# Changing a nanobody against a LAGLIDADG homing endonuclease

The target is a homing endonuclease LAGLIDADG domain-containing protein from Candidatus Wolfebacteria, possibly a single domain of it.

Target sequence: MELWLIGVMLYWAEGGKSIRGIVRFSNSDPEMIKIIMAFFRKICRVPEEKFRGYIHIHPHLDYKKAEKYRSSIANIPLSKFYKTYRKMNRFSKNKKDNLPFGTFDVYILSTELFLKISGWARGIFGSYHK

Starting nanobody, numbered sequentially rather than by an antibody scheme: QVQLQESGGGLVQAGGSLRLSCAASERISDIAVVGWFRQAPGREREFLAQIISINDLTYYAESVKDRTTISRDNAKNTVYLEMNNLNADDTGIYFCAAAFFPVDPKPEQYEYWGQGTQVTVSS

Structure prediction before any mutation:
């Protein structure tokens, strides 16, 4: 119950809701990543092979060190990371140089999970709008 | 670097169909997402469709989803956009775009862009 409610509300606050079938959570805080990964693993029962990682990092910073760090925090193998974009773009232009490990994204490509989390969030909101 | 080249544009009759191609300089399987956009005269660039390389997950703009198909052919290293039942509002420049992670369906999120191909729908 506690982890379920925390995970659903955290996902609603910080997670990707715009594309059906893409479950995405983005954060720079390792504690937020640990919580959402526990939600995905223990509550959502996501198979390990479905996790993908990605880092958004300033192009002047060491992306390989950041990937290793994020891999260890999320317990997602480096072989499951999307290719890090190292050129200046809108995302990297908006990031501060003092984020040595960037921002981490976890992706789960699943329409079923996307709809399940969405339905849970709507159910919670329905309970409080009466 | 990824270079993208669109082809298949031109003049199409109203009620007809289009099939656009996007050739990539990198293997399509190594690109996380490929999307199609269009820009009508005097309007902002509009998302149409995208396809995720890992599992061919597709996502379509609501306004065109009933008549649009995005697909890929890894052997030809090409992504296609098919759109049926064209009307004058479909006239514009059609762009292919790519990113190395699954981006939101917004033009500012995509990392690489083609030059575009003109599609004109006649009455």
């Amino acid at each position: 119950m506690e982890l379920w409610l925390i995970g659903v509300m955290l996902y609603w606050a910080e997670g990707g809701k715009s594309i059906r079938g893409i479950v995405r959570f983005s954060n720079s805080d390792p504690e937020m990543i640990k919580i959402i990964m526990a939600f995905f693993r223990k509550i959502c029962r996501v198979p390990e092979e479905k996790f993908r990682g990605y880092i958004h990092i300033h192009p002047h910073l060491d992306y390989k060190k950041a990937e290793k760090y994020r891999s260890s925090i999320a317990n997602i193998p480096l072989s499951k990371f999307y290719k890090t974009y190292r050129k200046m773009n809108r995302f990297s232009k908006n990031k501060k140089d003092n984020l040595p490990f960037g921002t981490f994204d976890v992706y789960i490509l699943s329409t079923e999970l996307f709809l399940k989390i969405s339905g849970w969030a709507r159910g919670i909101f329905g309970s409080y709008h009466k | 670097q990824v270079q993208l080249q669109e082809s298949g544009g031109g003049l199409v009759q109203a009620g007809g169909s289009l099939r656009l191609s996007c050739a990539a300089s990198e293997r399509i399987s190594d690109i996380a997402v490929v999307g199609w956009f269009r820009q009508a005269p005097g309007r902002e660039r509009e998302f149409l469709a995208q396809i995720i390389s890992i599992n061919d997950l597709t996502y379509y703009a609501e306004s065109v989803k009933d008549r649009t198909t995005i697909s890929r052919d890894n052997a030809k290293n090409t992504v296609y956009l098919e759109m049926n039942n064209l009307n004058a509002d479909d006239t514009g420049i059609y762009f292919c775009a790519a990113a190395f992670f699954p981006v939101d369906p917004k033009p500012e999120q995509y990392e690489y862009w083609g030059q575009g191909t003109q599609v004109t729908v006649s009455s």

Every structure and binding change described here is a computer prediction, not an experimental observation.

## 1. Does L57G + D104Y make this binder stickier to the target?

In the starting binder, L57 in CDR2 rests on target G21, while D104 in CDR3 forms a hydrogen bond with target S18 and a salt bridge with R24. The candidate is predicted to be less sticky and is dropped. It has no reliable pose. Losing either the leucine's packing or the aspartate's charge could be responsible.

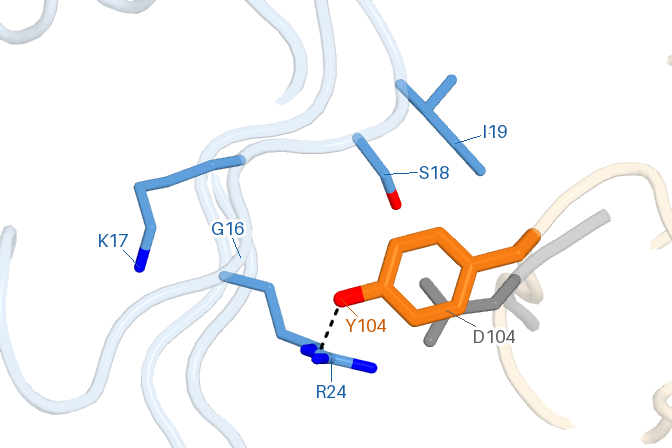
D104Y near target S18, I19 and R24, with the old side chain gray, the new one orange and the target's residues blue. These views use one predicted model apiece and draw its polar contacts as dashes; the text counts only contacts that most of the models share.

## 2. Does I54Q + P102L improve binding, or is it a liability?

Binder I54 in CDR2 lies against target R52 and Y82, and P102 in CDR3 against target Y82 and Y107. The pair is a predicted liability, so the starting binder remains the working design. The binder's placement becomes uncertain. Removing proline may loosen CDR3, but the two changes cannot be judged separately.

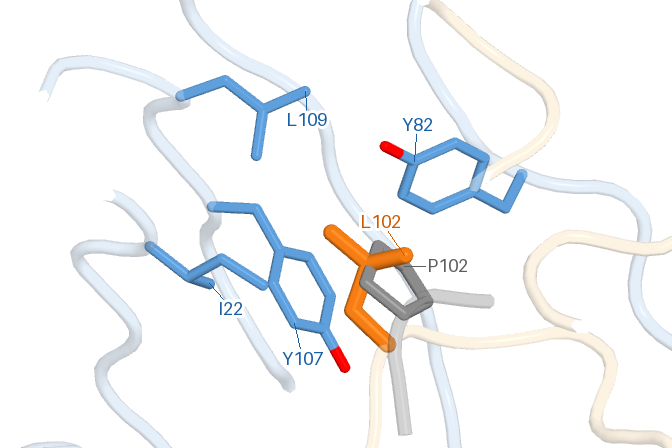
P102L with target I22, Y82, Y107 and L109.

## 3. Is this binder improved by F100Y?

F100 in CDR3 leans on target K83. The change appears to improve predicted binding, and it enters the working design. Y100 touches the same lysine, so the contacts do not explain the gain. A ring with a polar hydroxyl may simply suit this charged neighbor better.

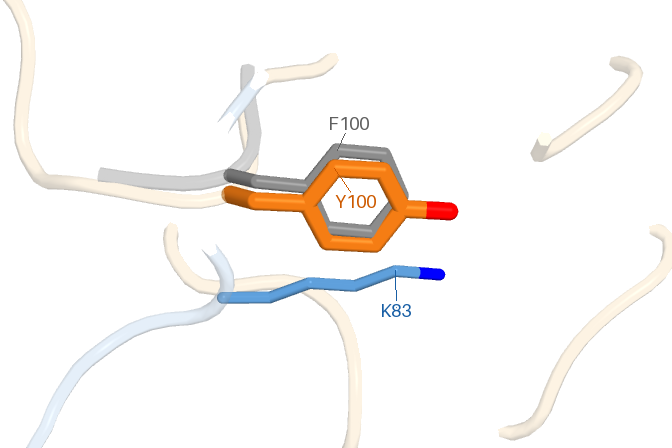
F100Y beside target K83.

## 4. Does P105E strengthen or weaken the complex?

P105 in CDR3 sits against I19 in a target loop. The change greatly weakens the modelled complex and is discarded. No dependable pose emerges. Glutamate probably makes a poor partner for the hydrophobic isoleucine, and it lacks the ring that restrains proline's backbone.

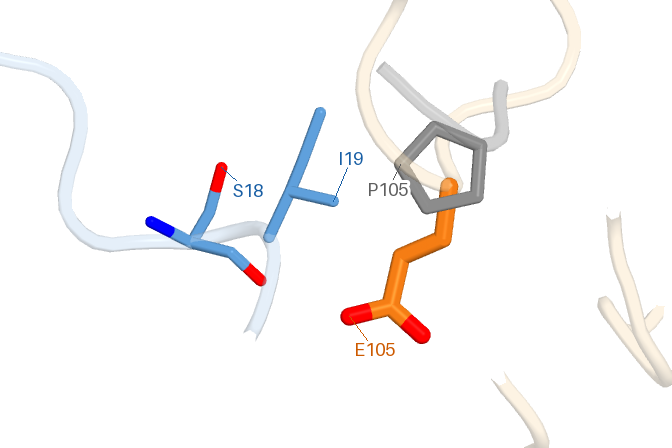
P105E with target S18 and I19.

## 5. What is the impact of L57H + P102K on binding strength?

Binder L57 covers target G21, and binder P102 meets the rings of target Y82 and Y107. Predicted binding strength falls sharply, and the working design stays as it is. The candidate cannot be placed with confidence. Both changes put polar groups where nonpolar side chains made contact, so either could be costly.

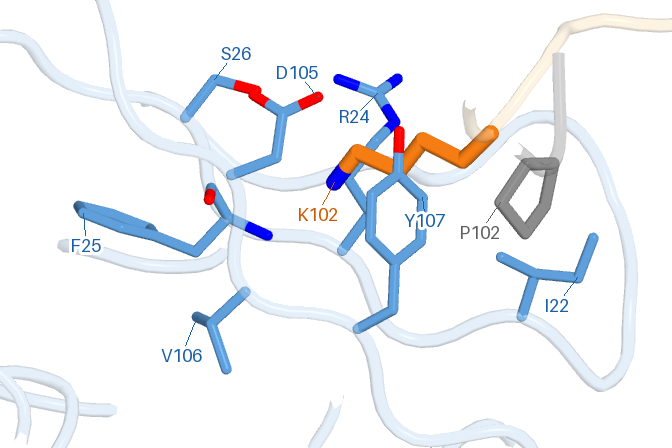
P102K, laid onto the earlier design's pose, with target I22, R24, S26 and Y107.

## 6. Can the E108V variant out-bind the working design?

E108 in CDR3 lies alongside target R90. No, the prediction is roughly a tie, and E108 stays. Valine only grazes the arginine. Since giving up both the negative charge and most of the contact costs so little, this position probably contributes little.

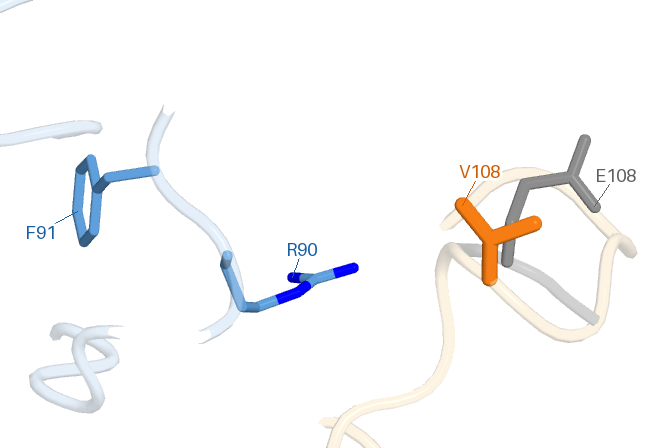
E108V near target R90 and F91.

## 7. Does D104R make this binder stickier?

Binder D104 hydrogen-bonds to target S18 and pairs with the positive charge of target R24. No, the candidate is predicted to be less sticky and is set aside. R104 merely brushes target S18 and I19. Arginine cannot pair with another arginine as aspartate does, so the lost salt bridge is a likely cost in this design.

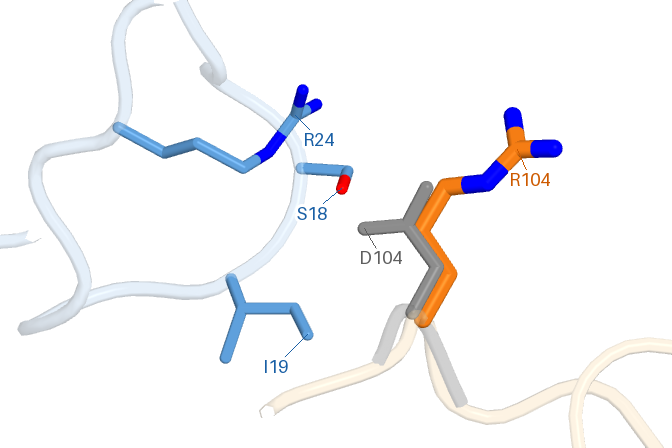
D104R with target S18, I19 and R24.

## 8. Does L57W improve binding, or is it a liability?

Binder L57 fits against G21 in a target loop. The change is a large predicted liability, and leucine stays. The model finds no trustworthy pose. Glycine has no side chain, so the leucine lies close to the target's backbone, where tryptophan's broad double ring may not fit.

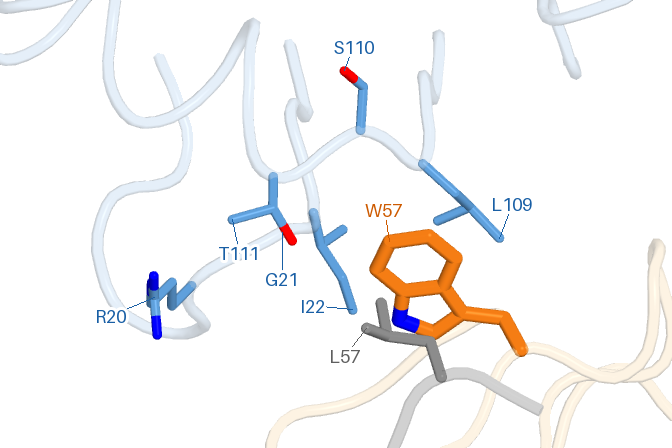
L57W near target R20, G21, I22 and L109.

## 9. Is this binder improved by P105D?

Binder P105 makes a nonpolar contact with target I19. It appears not: predicted binding becomes much worse, and proline is kept. As with glutamate, the pose is uncertain. Two acids of different lengths fare alike, which points to unwelcome charge, the loss of proline's rigidity, or both.

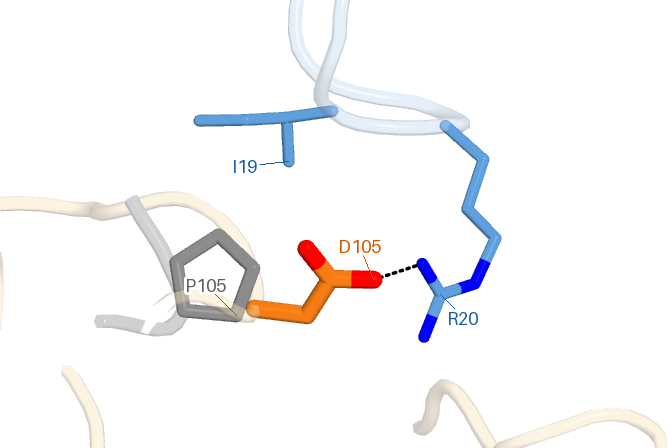
P105D with target I19 and R20.

## 10. Does Y59H + F101R strengthen or weaken the complex?

Y59 in CDR2 touches target I19, and F101 in CDR3 nestles among target Y54, H56 and Y82. The pair strengthens the modelled complex, and both changes join the working design.

H59 keeps the I19 contact and adds a hydrogen bond to the backbone of target R20. R101 lies on target Y54 and Y82 but leaves H56. Elsewhere, binder P102 gains target I22, while binder D104 gains I19 and loses its salt bridge with R24. The new hydrogen bond could help, as could arginine's affinity for aromatic rings, but this candidate cannot separate them.

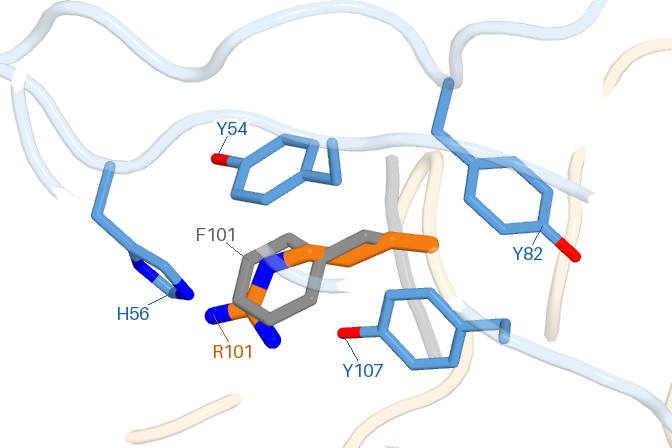
F101R with target Y54, H56, Y82 and Y107.

## 11. What is the impact of I54E on binding strength?

Binder I54 now has only glancing contact with R52 and L109 on the target's strands. Predicted binding strength increases, and E54 is carried forward. The glutamate forms a salt bridge with R52 and settles against L109. The likely benefit is that a loosely engaged hydrophobic side chain gives way to one that complements the nearby positive charge.

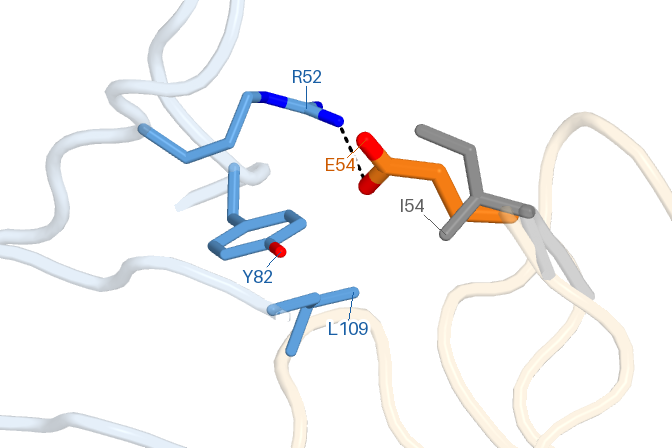
I54E with target R52, Y82 and L109.

## 12. Can the R101L variant out-bind the working design?

Binder R101 rests on target Y54 and Y82. No, the variant is predicted to fall short, so arginine stays. Leucine touches both tyrosines and adds target Y107, but binder P102 loses target I22 and binder Y112 loses target Y85. A branched side chain may suit these rings less well than a flat group does, unsettling the rest of CDR3.

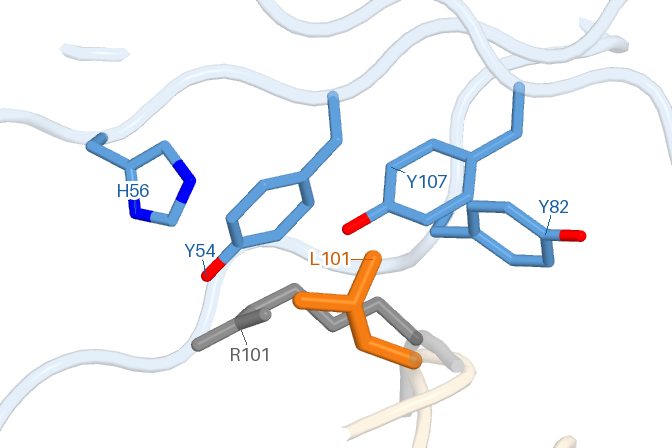
R101L with target Y54, H56, Y82 and Y107.

## 13. Does I28N + Y100W make this binder stickier?

I28 in CDR1 has no lasting contact with the target, and binder Y100 lies on target K83. No, the candidate is predicted to be about equally sticky and is not adopted. N28 also makes no lasting contact. W100 spreads across target K83, T84 and Y85, and binder D30 gains packing and a salt bridge with K83. The contacts do not reveal why these additions bring no net gain.

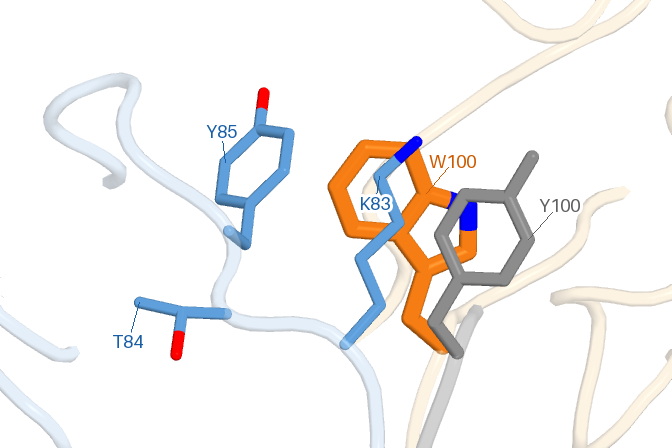
Y100W with target K83, T84 and Y85.

## 14. Does L57F improve binding, or is it a liability?

Binder L57 still sits on target G21. The change is a predicted liability and is left behind. F57 keeps the glycine contact, but binder D104 loses target I19. Together with the larger setback from tryptophan, this suggests a tight spot where bulky rings disturb the fit.

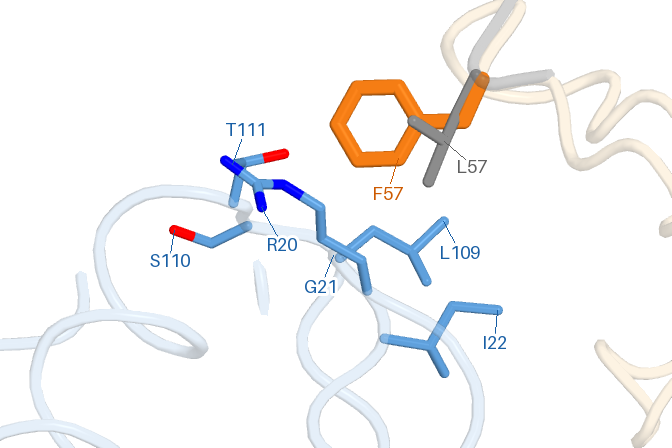
L57F near target R20, G21, I22 and L109.

## 15. Is this binder improved by Y100W + D104K?

Binder Y100 contacts target K83, and binder D104 now rests on target I19. It appears not: predicted binding is about the same, and neither change is kept. W100 and K104 retain those partners, though the lysine brings its positive charge close to target R24. Unlike in candidate 7, there is no salt bridge left to lose, which may explain the tolerance. Opposing effects of the two changes are also possible.

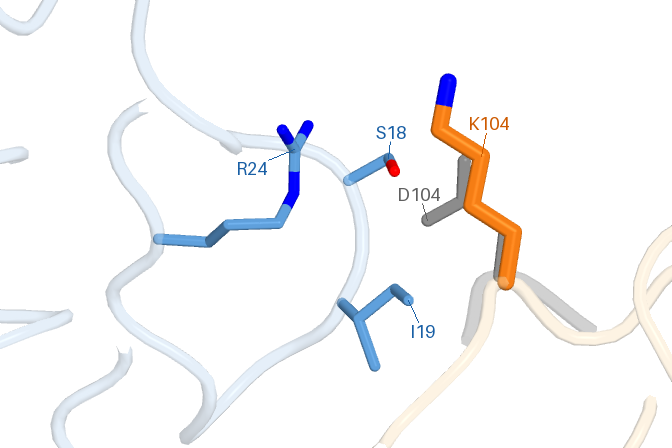
D104K with target S18, I19 and R24.

## 16. Does R101F strengthen or weaken the complex?

Binder R101 lies against target Y54 and Y82, at a position that began as phenylalanine. The change is predicted to do neither, and R101 stays. F101 touches both tyrosines and regains target H56. Arginine and phenylalanine both offer a flat face, which leucine lacks, so shape may matter more than charge. The tie also suggests that Y59H supplied much of the gain in candidate 10, although it is never tried alone.

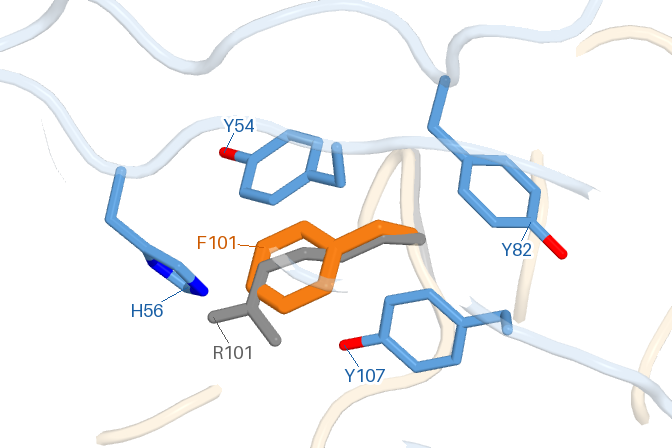
R101F with target Y54, H56, Y82 and Y107.

## What does this target want from a binder?

The best design is candidate 11, carrying I54E + Y59H + F100Y + F101R. It is predicted to bind far better than the starting nanobody, and its interface is modelled with confidence.

Final sequence: QVQLQESGGGLVQAGGSLRLSCAASERISDIAVVGWFRQAPGREREFLAQIISENDLTHYAESVKDRTTISRDNAKNTVYLEMNNLNADDTGIYFCAAAYRPVDPKPEQYEYWGQGTQVTVSS

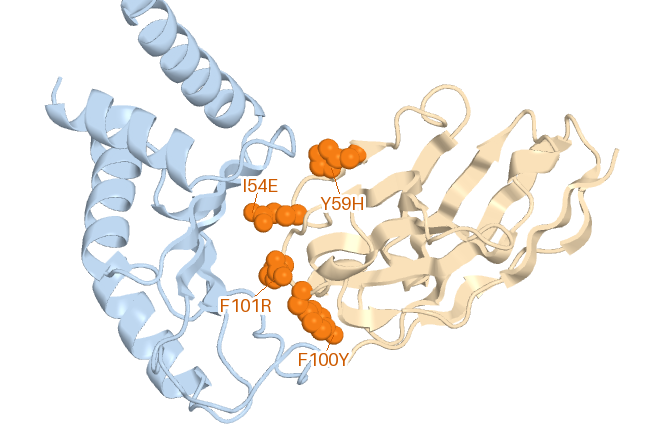
The whole final complex, with the target pale blue, the binder pale orange and the side chains that differ from the start as orange spheres.

CDR2 and CDR3 carry most of the interface. In the binder's CDR2, the predictions favor glutamate at 54 to pair with target R52, leucine at 57 against target G21, and probably histidine at 59, which reaches both target I19 and the backbone of R20.

In CDR3, they favor tyrosine over phenylalanine at 100, beside target K83, and a flat-faced arginine or phenylalanine at 101, against target Y54 and Y82. Proline is the best-supported choice at 105, on target I19. Binder P102 touches target I22, Y82 and Y107 and makes a backbone hydrogen bond to Y107; it looks worth keeping, though it is only ever replaced alongside another change. Binder A32 on target Y82, and binder E111 and Y112 on target Y85, also contribute contacts but are untested.

Binder position 108 appears forgiving, and the charge at 104 seems to matter mainly while it pairs with target R24. The predictions argue against bulky rings at binder position 57, acids at 105 and leucine at 101. They also caution against choosing a side chain merely because it touches more of the target.